Researcher: How does a nanobody grip a site where oily rings sit beside charged groups and backbone atoms that need polar partners? The target is an acylphosphatase from unclassified Elusimicrobiota.

Target sequence: MMRLKLRISGSVQGVGYRFFMQGLARRQDLTGWVRNCSNGDVETEAQGQKERLEDFILQLEKGHPWAQVSKIMREPLPEKILEKGFEIRF

Starting nanobody: QVQLQESGGGLVQAGGSLRLSCAASGQTSSITHVGWFRQAPGKEREFVALIELRGGFTYYADSVQGRFTISRDNAETTVYLQMNSLKPEDTAVYYCAAKARLTSDPNKRLSYWGQGTQVTVSS

Co-folded model of the target and the binder:
């Protein structure tokens, strides 16, 4: 069980990327949240099993047909106890 | 080369239902994803729903979650958008879009768009 902060750069807003991410995270049993940043990036914190997080990152990079991801930055974070769900923040 | 034709738009009262169809023709076996987008007057085009054809996974915009369902005919190249509990804010031109692999380079994907179909929801 681990938690990551991800910052996703590229052409990633306006194409349903947050909803794609929420659906993907729920299928991988990840908890956390995602939001659009004012500079055009998408930011997320995701928590779950290490192998599932690695699959999640791969799909964030390559899995959305109308997004163009140029960079994903990651930062390890402390786990959150009792977190449930994966929510879109506005 | 893929061509997309939307149908099923029209005028409906709030609370009603419509089913949009997106018929694909041409090199349809190369299609990997089909999506629905919409554009209201004076607004940017926005995502509505997406289906990944290989795995059958579906994704929805927050504003339509639980009301709209994207699906496909297993034997055919038609993708549907079932729209239930329609609201006046759902009024827009709805566009079908497809992503297809290029035969000469399967790592490249091309986007194709339909011409759009008008959905008008009256109160």
């Amino acid at each position: 069980m681990m938690r990551l902060k991800l910052r996703i750069s590229g052409s990633v807003q306006g194409v349903g990327y947050r909803f794609f991410m929420q659906g993907l995270a729920r299928r991988q049993d990840l908890t956390g949240w995602v939001r659009n940043c004012s500079n055009g990036d998408v930011e997320t914190e995701a928590q779950g099993q290490k192998e599932r997080l690695e699959d999640f990152i791969l799909q964030l990079e390559k899995g959305h047909p109308w997004a163009q991801v140029s960079k994903i930055m990651r930062e390890p974070l402390p786990e959150k106890i009792l977190e449930k769900g994966f929510e879109i923040r506005f | 080369q893929v061509q997309l034709q939307e149908s099923g738009g029209g005028l409906v009262q709030a609370g009603g239902s419509l089913r949009l169809s997106c018929a694909a023709s041409g090199q349809t076996s190369s299609i990997t994803h089909v999506g629905w987008f919409r554009q209201a007057p004076g607004k940017e085009r926005e995502f509505v729903a997406l289906i990944e054809l290989r795995g059958g996974f579906t994704y929805y915009a927050d504003s339509v979650q639980g009301r709209f369902t994207i699906s496909r005919d297993n034997a055919e190249t038609t993708v549907y958008l079932q729209m239930n509990s329609l609201k006046p804010e759902d009024t827009a031109v709805y566009y079908c879009a497809a992503k297809a692999r290029l035969t000469s380079d399967p790592n490249k994907r091309l986007s194709y768009w339909g011409q759009g179909t008008q959905v008008t929801v009256s109160s």

Modeller: The structures are computed, and every verdict on binding is a prediction from a modelled interface, with nothing measured. Numbering is sequential along each chain. Initially, binder H33, F37, L50, A97 and K99 surround target loop residue W66, while binder F57 and Y59 reach the helix bearing target R27. Each trial swaps binder residues in the incumbent, the best design so far, and is compared with it.

Researcher: What comes of V34A, A97F and S111T?

Modeller: Predicted affinity is lower. In the incumbent, CDR3 residue A97 rests against target W66, S111 hydrogen-bonds to it, and V34 grazes it. The variant has no reliable placement. A phenyl ring may crowd the space a methyl group fills, but the swaps cannot be separated.

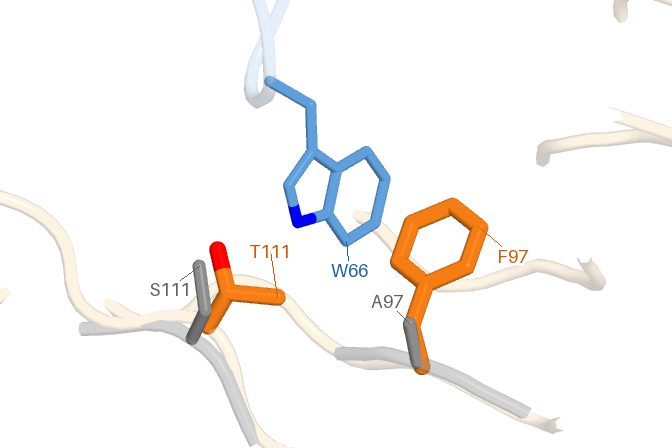
A97F and S111T near target W66, with old side chains gray, new ones orange and target residues blue. Dashes in these pictures mark polar contacts in a single prediction; the description keeps to bonds found in a majority of the models.

Researcher: And G35V, L50V and K99E?

Modeller: They are predicted to be harmful. Binder L50 and K99 originally lie against target P65 and W66, with the lysine hydrogen-bonding to the P65 backbone. Glutamate cannot donate that bond, and valine adds bulk at CDR1 position 35. Either could matter, though the variant's pose is uncertain.

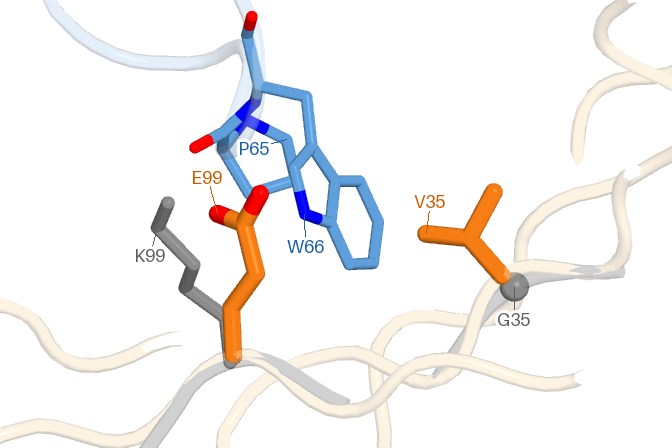
K99E and G35V beside target P65 and W66.

Researcher: What about V34M, A97L and R109L?

Modeller: This variant is less likely to bind, by the model, and its position is unresolved. Binder R109 only brushes target K62 and P65 beforehand. The other swaps enlarge side chains near target W66, so crowding is again plausible.

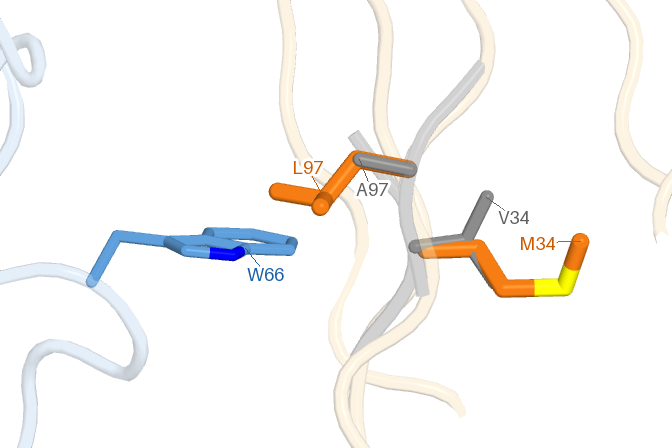
A97L and V34M near target W66.

Researcher: How do A97F, K99Y and R109L fare?

Modeller: They give a predicted loss, so the starting design remains the incumbent. These CDR3 swaps put rigid rings where a small alanine and a flexible lysine meet target W66. The rings may fit poorly, but there is no dependable pose to confirm it.

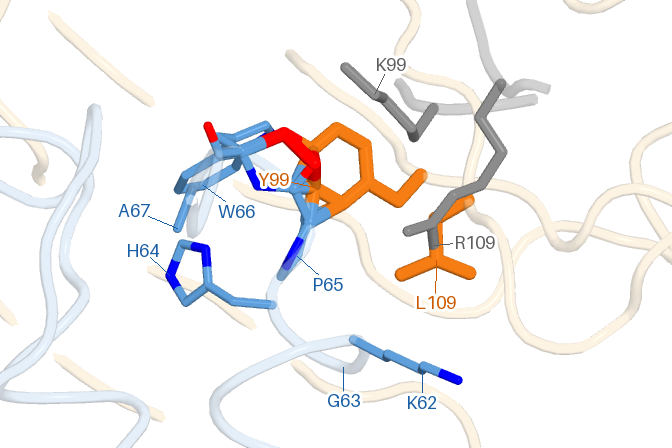
K99Y and R109L with the target stretch from K62 to A67.

Researcher: What does L50S do alone?

Modeller: Predicted affinity is higher, and this becomes the incumbent. In CDR2, leucine touches target P65 and W66, whereas serine keeps the W66 contact and adds a hydrogen bond to it. Binder F47 now reaches W66 too, and binder Y59 gains target G16 and H64 while losing its hydrogen bond to R27. The small hydroxyl-bearing side chain seems to give the tryptophan a polar partner while letting neighbouring rings settle closer.

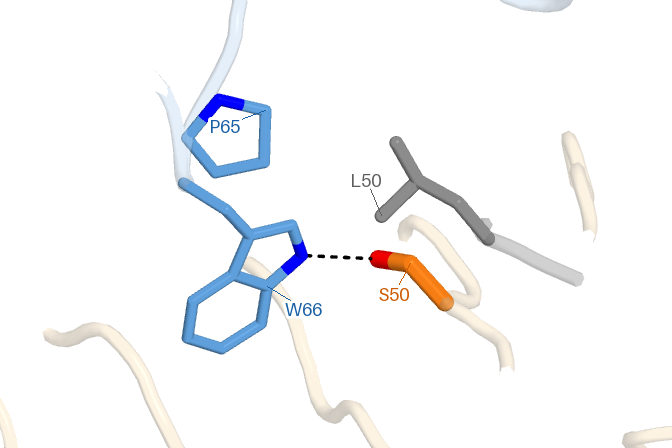
L50S beside target P65 and W66.

Researcher: What happens with H33W, Y59S and A97L?

Modeller: The predicted loss is large. In the incumbent, binder Y59 spans target G16, F19, F20, H64, P65 and W66, hydrogen-bonding to H64. Serine could hardly cover that surface. Binder H33 and A97, against target P65 and W66 respectively, also grow. With no trustworthy pose, lost coverage and crowding both remain possible.

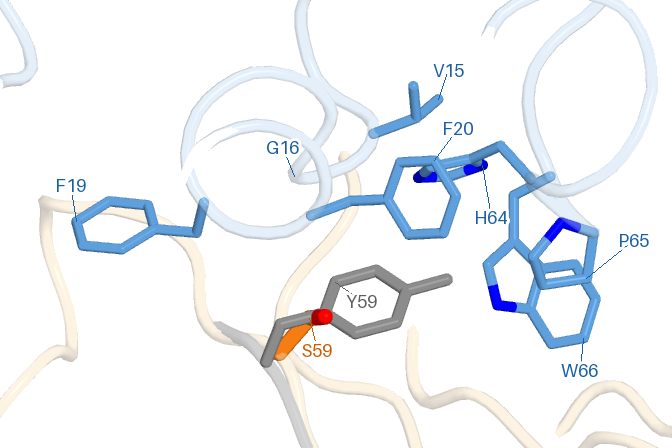
Y59S with target residues including F19, F20, H64 and W66.

Researcher: And F57W by itself?

Modeller: Predicted affinity is about the same, so F57 stays. At this CDR2 position, phenylalanine touches target F20 and G23, and tryptophan extends along the helix to L24 and R27. However, binder Y59 loses packing against target H64 and W66, and binder D62 loses a salt bridge to target R18. The gains and losses may cancel.

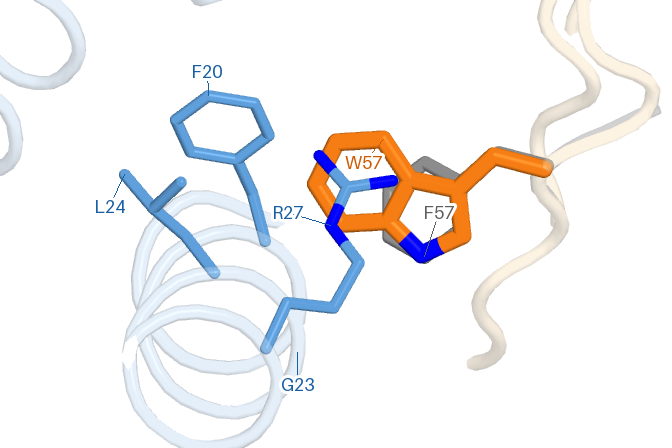
F57W against target F20, G23, L24 and R27.

Researcher: What about S30T, Y59W and L102S?

Modeller: They are predicted to be helpful, and all carry forward. Binder W59 keeps tyrosine's contacts with target G16, F19, F20, H64 and P65, including the H64 hydrogen bond, but drops W66. Binder positions 30 and 102 make no lasting contact before or after. A broader ring that can still donate a hydrogen bond may suit this patch, though the trial does not isolate it.

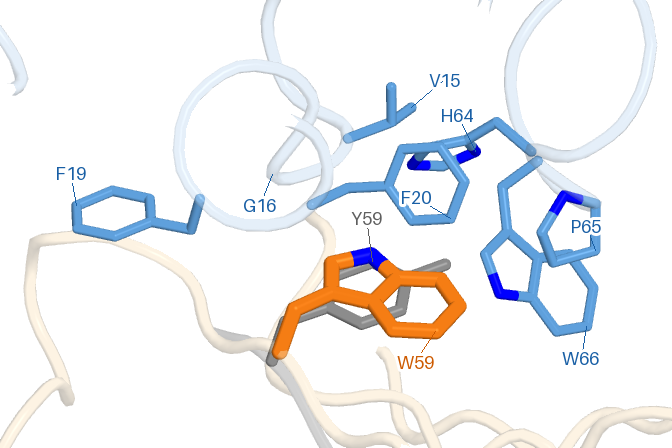
Y59W among target residues including G16, F19, F20, H64 and P65.

Researcher: How does F57W do alongside N107S and R109K?

Modeller: The set is predicted to be harmless, with no real gain, and the incumbent stays. Either ring at binder 57 covers target F20, G23, L24 and R27, so the larger one reaches nothing new. Neither CDR3 position engages the target steadily in either version.

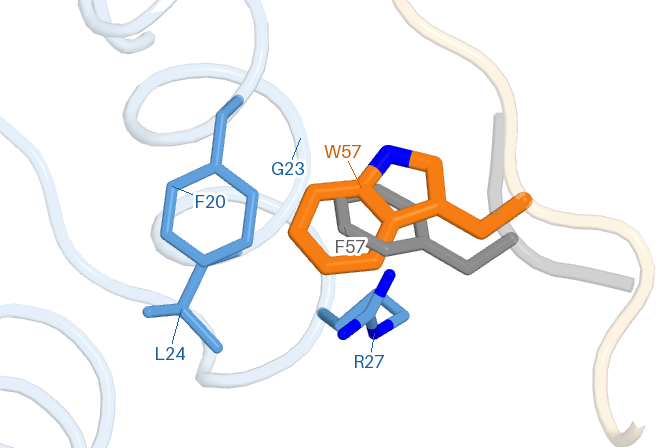
F57W alongside target F20, G23, L24 and R27.

Researcher: What follows from S50R, F57Y and W59T?

Modeller: Predicted affinity is lower. Binder R50 hydrogen-bonds to the target P65 backbone instead of W66, while Y57 and T59 lose the steady contacts of their predecessors. The nanobody shifts, and its framework E44 forms a salt bridge with target R18. Those new polar links apparently cannot replace the lost aromatic packing.

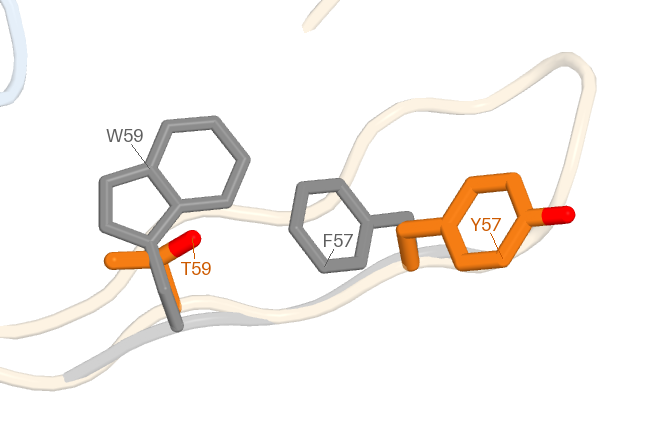
W59T and F57Y, with no target residue near enough to draw.

Researcher: And G55Y, F57W and L110I?

Modeller: This design is more likely to bind, by the model, and becomes the incumbent. The contacts do not explain why. Binder 55 and 110 have no steady target partner before or after, and W57 retains only target R27 from phenylalanine's helix contacts. Given its neutral showing earlier, F57W cannot simply take the credit.

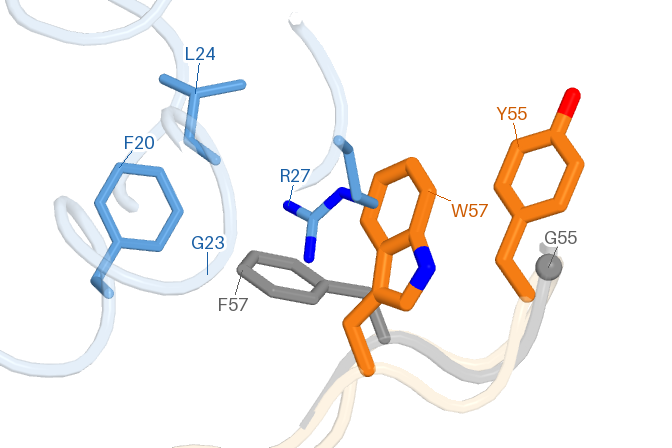
F57W and G55Y with target F20, G23, L24 and R27.

Researcher: What does R109K do on its own?

Modeller: Predicted affinity is essentially unchanged, so R109 remains. The swap preserves positive charge, and neither side chain holds a contact with the target.

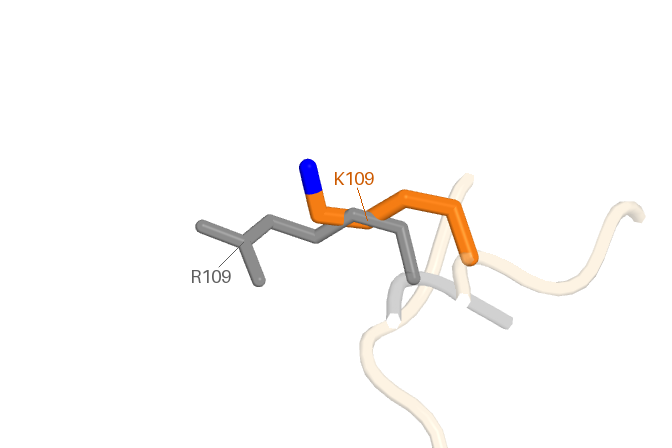
R109K, with no target residue close enough to show.

Researcher: How about V34T, G35L and W59Y?

Modeller: Predicted affinity is far lower, and no convincing pose emerges. The incumbent's W59 hydrogen-bonds to both target H64 and the V15 backbone, an arrangement tyrosine may not reproduce. Yet tyrosine serves in earlier designs, so suspicion also falls on leucine replacing a glycine that just skirts target W66.

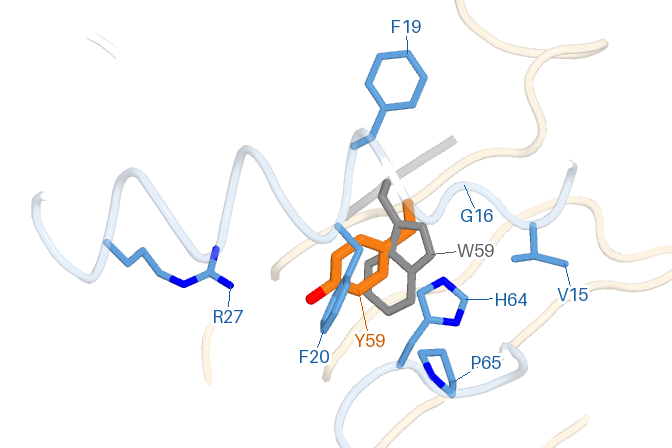
W59Y with target residues including V15, F19, F20 and H64.

Researcher: What is the effect of V34T, S50K and A98S?

Modeller: It is a predicted loss. Binder 34 and 98 stay marginal to target W66. Lysine trades serine's W66 hydrogen bond for one to the target P65 backbone. The nanobody moves, and its F47 leaves target V15 and G16. This echoes S50R, suggesting that a long cationic side chain here displaces the binder, although neither swap is tested alone.

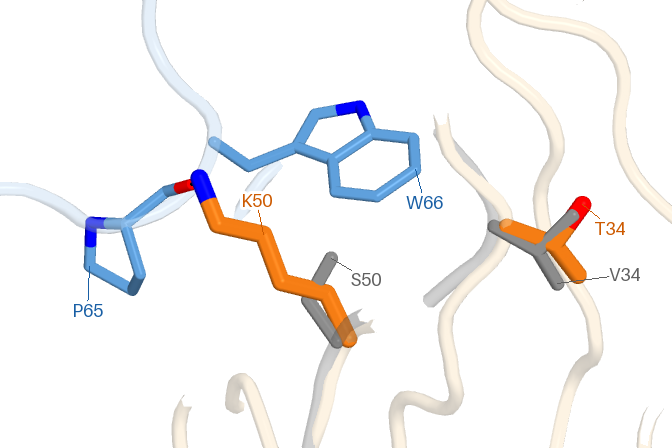
S50K and V34T near target P65 and W66.

Researcher: And G35S, A97G and A98V?

Modeller: Together they are predicted to be harmful. Binder S35 gains a hydrogen bond to target W66, and binder W113 gains contact with it, but S50 loses its hold there. G97 only grazes the ring that alanine supports, position 98 stays peripheral, and binder W59 loses its bond to target V15. A new hydrogen bond can apparently cost more than it brings.

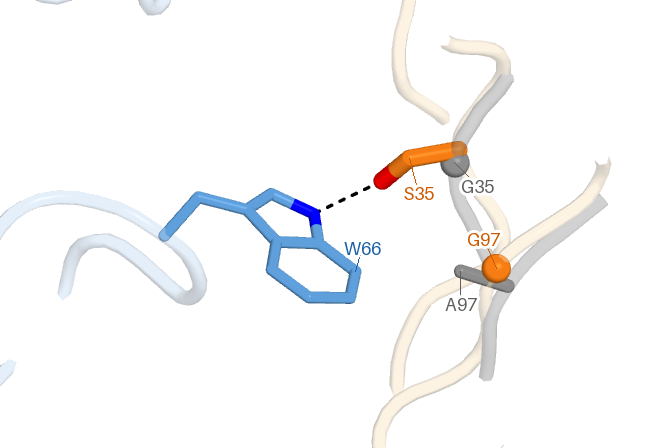
G35S and A97G around target W66.

Researcher: What about T58A, N107S and K108E?

Modeller: They bring a predicted gain and join the incumbent. Neither CDR2 position 58 nor the CDR3 pair contacts the target steadily, before or after. K108E reverses a charge, but the contacts leave the improvement unexplained.

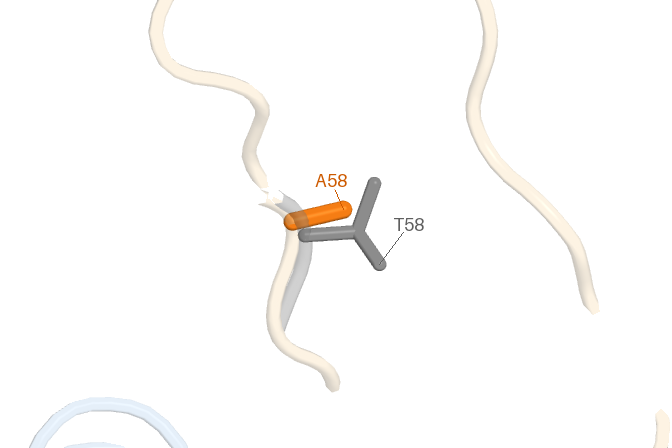
T58A, with no target residue within drawing range.

Researcher: How do G35P, S50R and W57Y turn out?

Modeller: The variant is much less likely to bind, by the model, and cannot be placed with confidence. It replaces the serine bonded to target W66 and the tryptophan lying against target R27. Proline also restricts the backbone at binder 35, so several causes are possible.

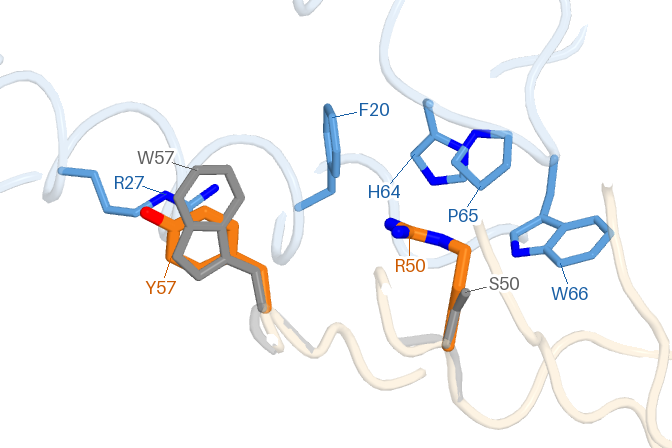
S50R and W57Y with target F20, R27, H64, P65 and W66.

Researcher: Which design is best overall?

Modeller: The one carrying S30T, L50S, G55Y, F57W, T58A, Y59W, L102S, N107S, K108E and L110I. Its predicted affinity is far higher than the starting design's, and its modelled interface is moderately confident.

Final sequence: QVQLQESGGGLVQAGGSLRLSCAASGQTSTITHVGWFRQAPGKEREFVASIELRYGWAWYADSVQGRFTISRDNAETTVYLQMNSLKPEDTAVYYCAAKARSTSDPSERISYWGQGTQVTVSS

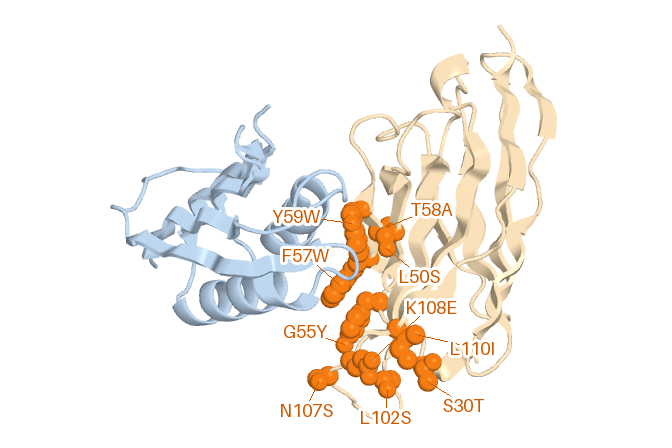
The final complex, with the target pale blue, the binder pale orange and side chains that differ from the start as orange spheres.

Researcher: So what does this target want from a binder?

Modeller: The predictions favor a fitted pocket around target W66, lined by binder framework rings F37 and F47, a small A97 and a small, hydrogen-bonding S50. L50S is the only gain traced to a single swap. Binder H33 and K99 cover the adjacent target P65.

They also favor a broad aromatic hydrogen-bond donor at binder 59, where tryptophan spans target G16, F19, F20 and P65 and bonds to V15 and H64. At binder 57, phenylalanine or tryptophan can meet the helix. Binder D62 pairs its negative charge with target R18 and joins binder Q65 against target F19.

The predictions disfavor combinations that enlarge binder 35, replace alanine at 97, put long cations at 50, remove lysine at 99 or strip the ring from 59. Those warnings come from grouped swaps, but together they suggest leaving room for the target's tryptophan and placing aromatic bulk on the surface beside it.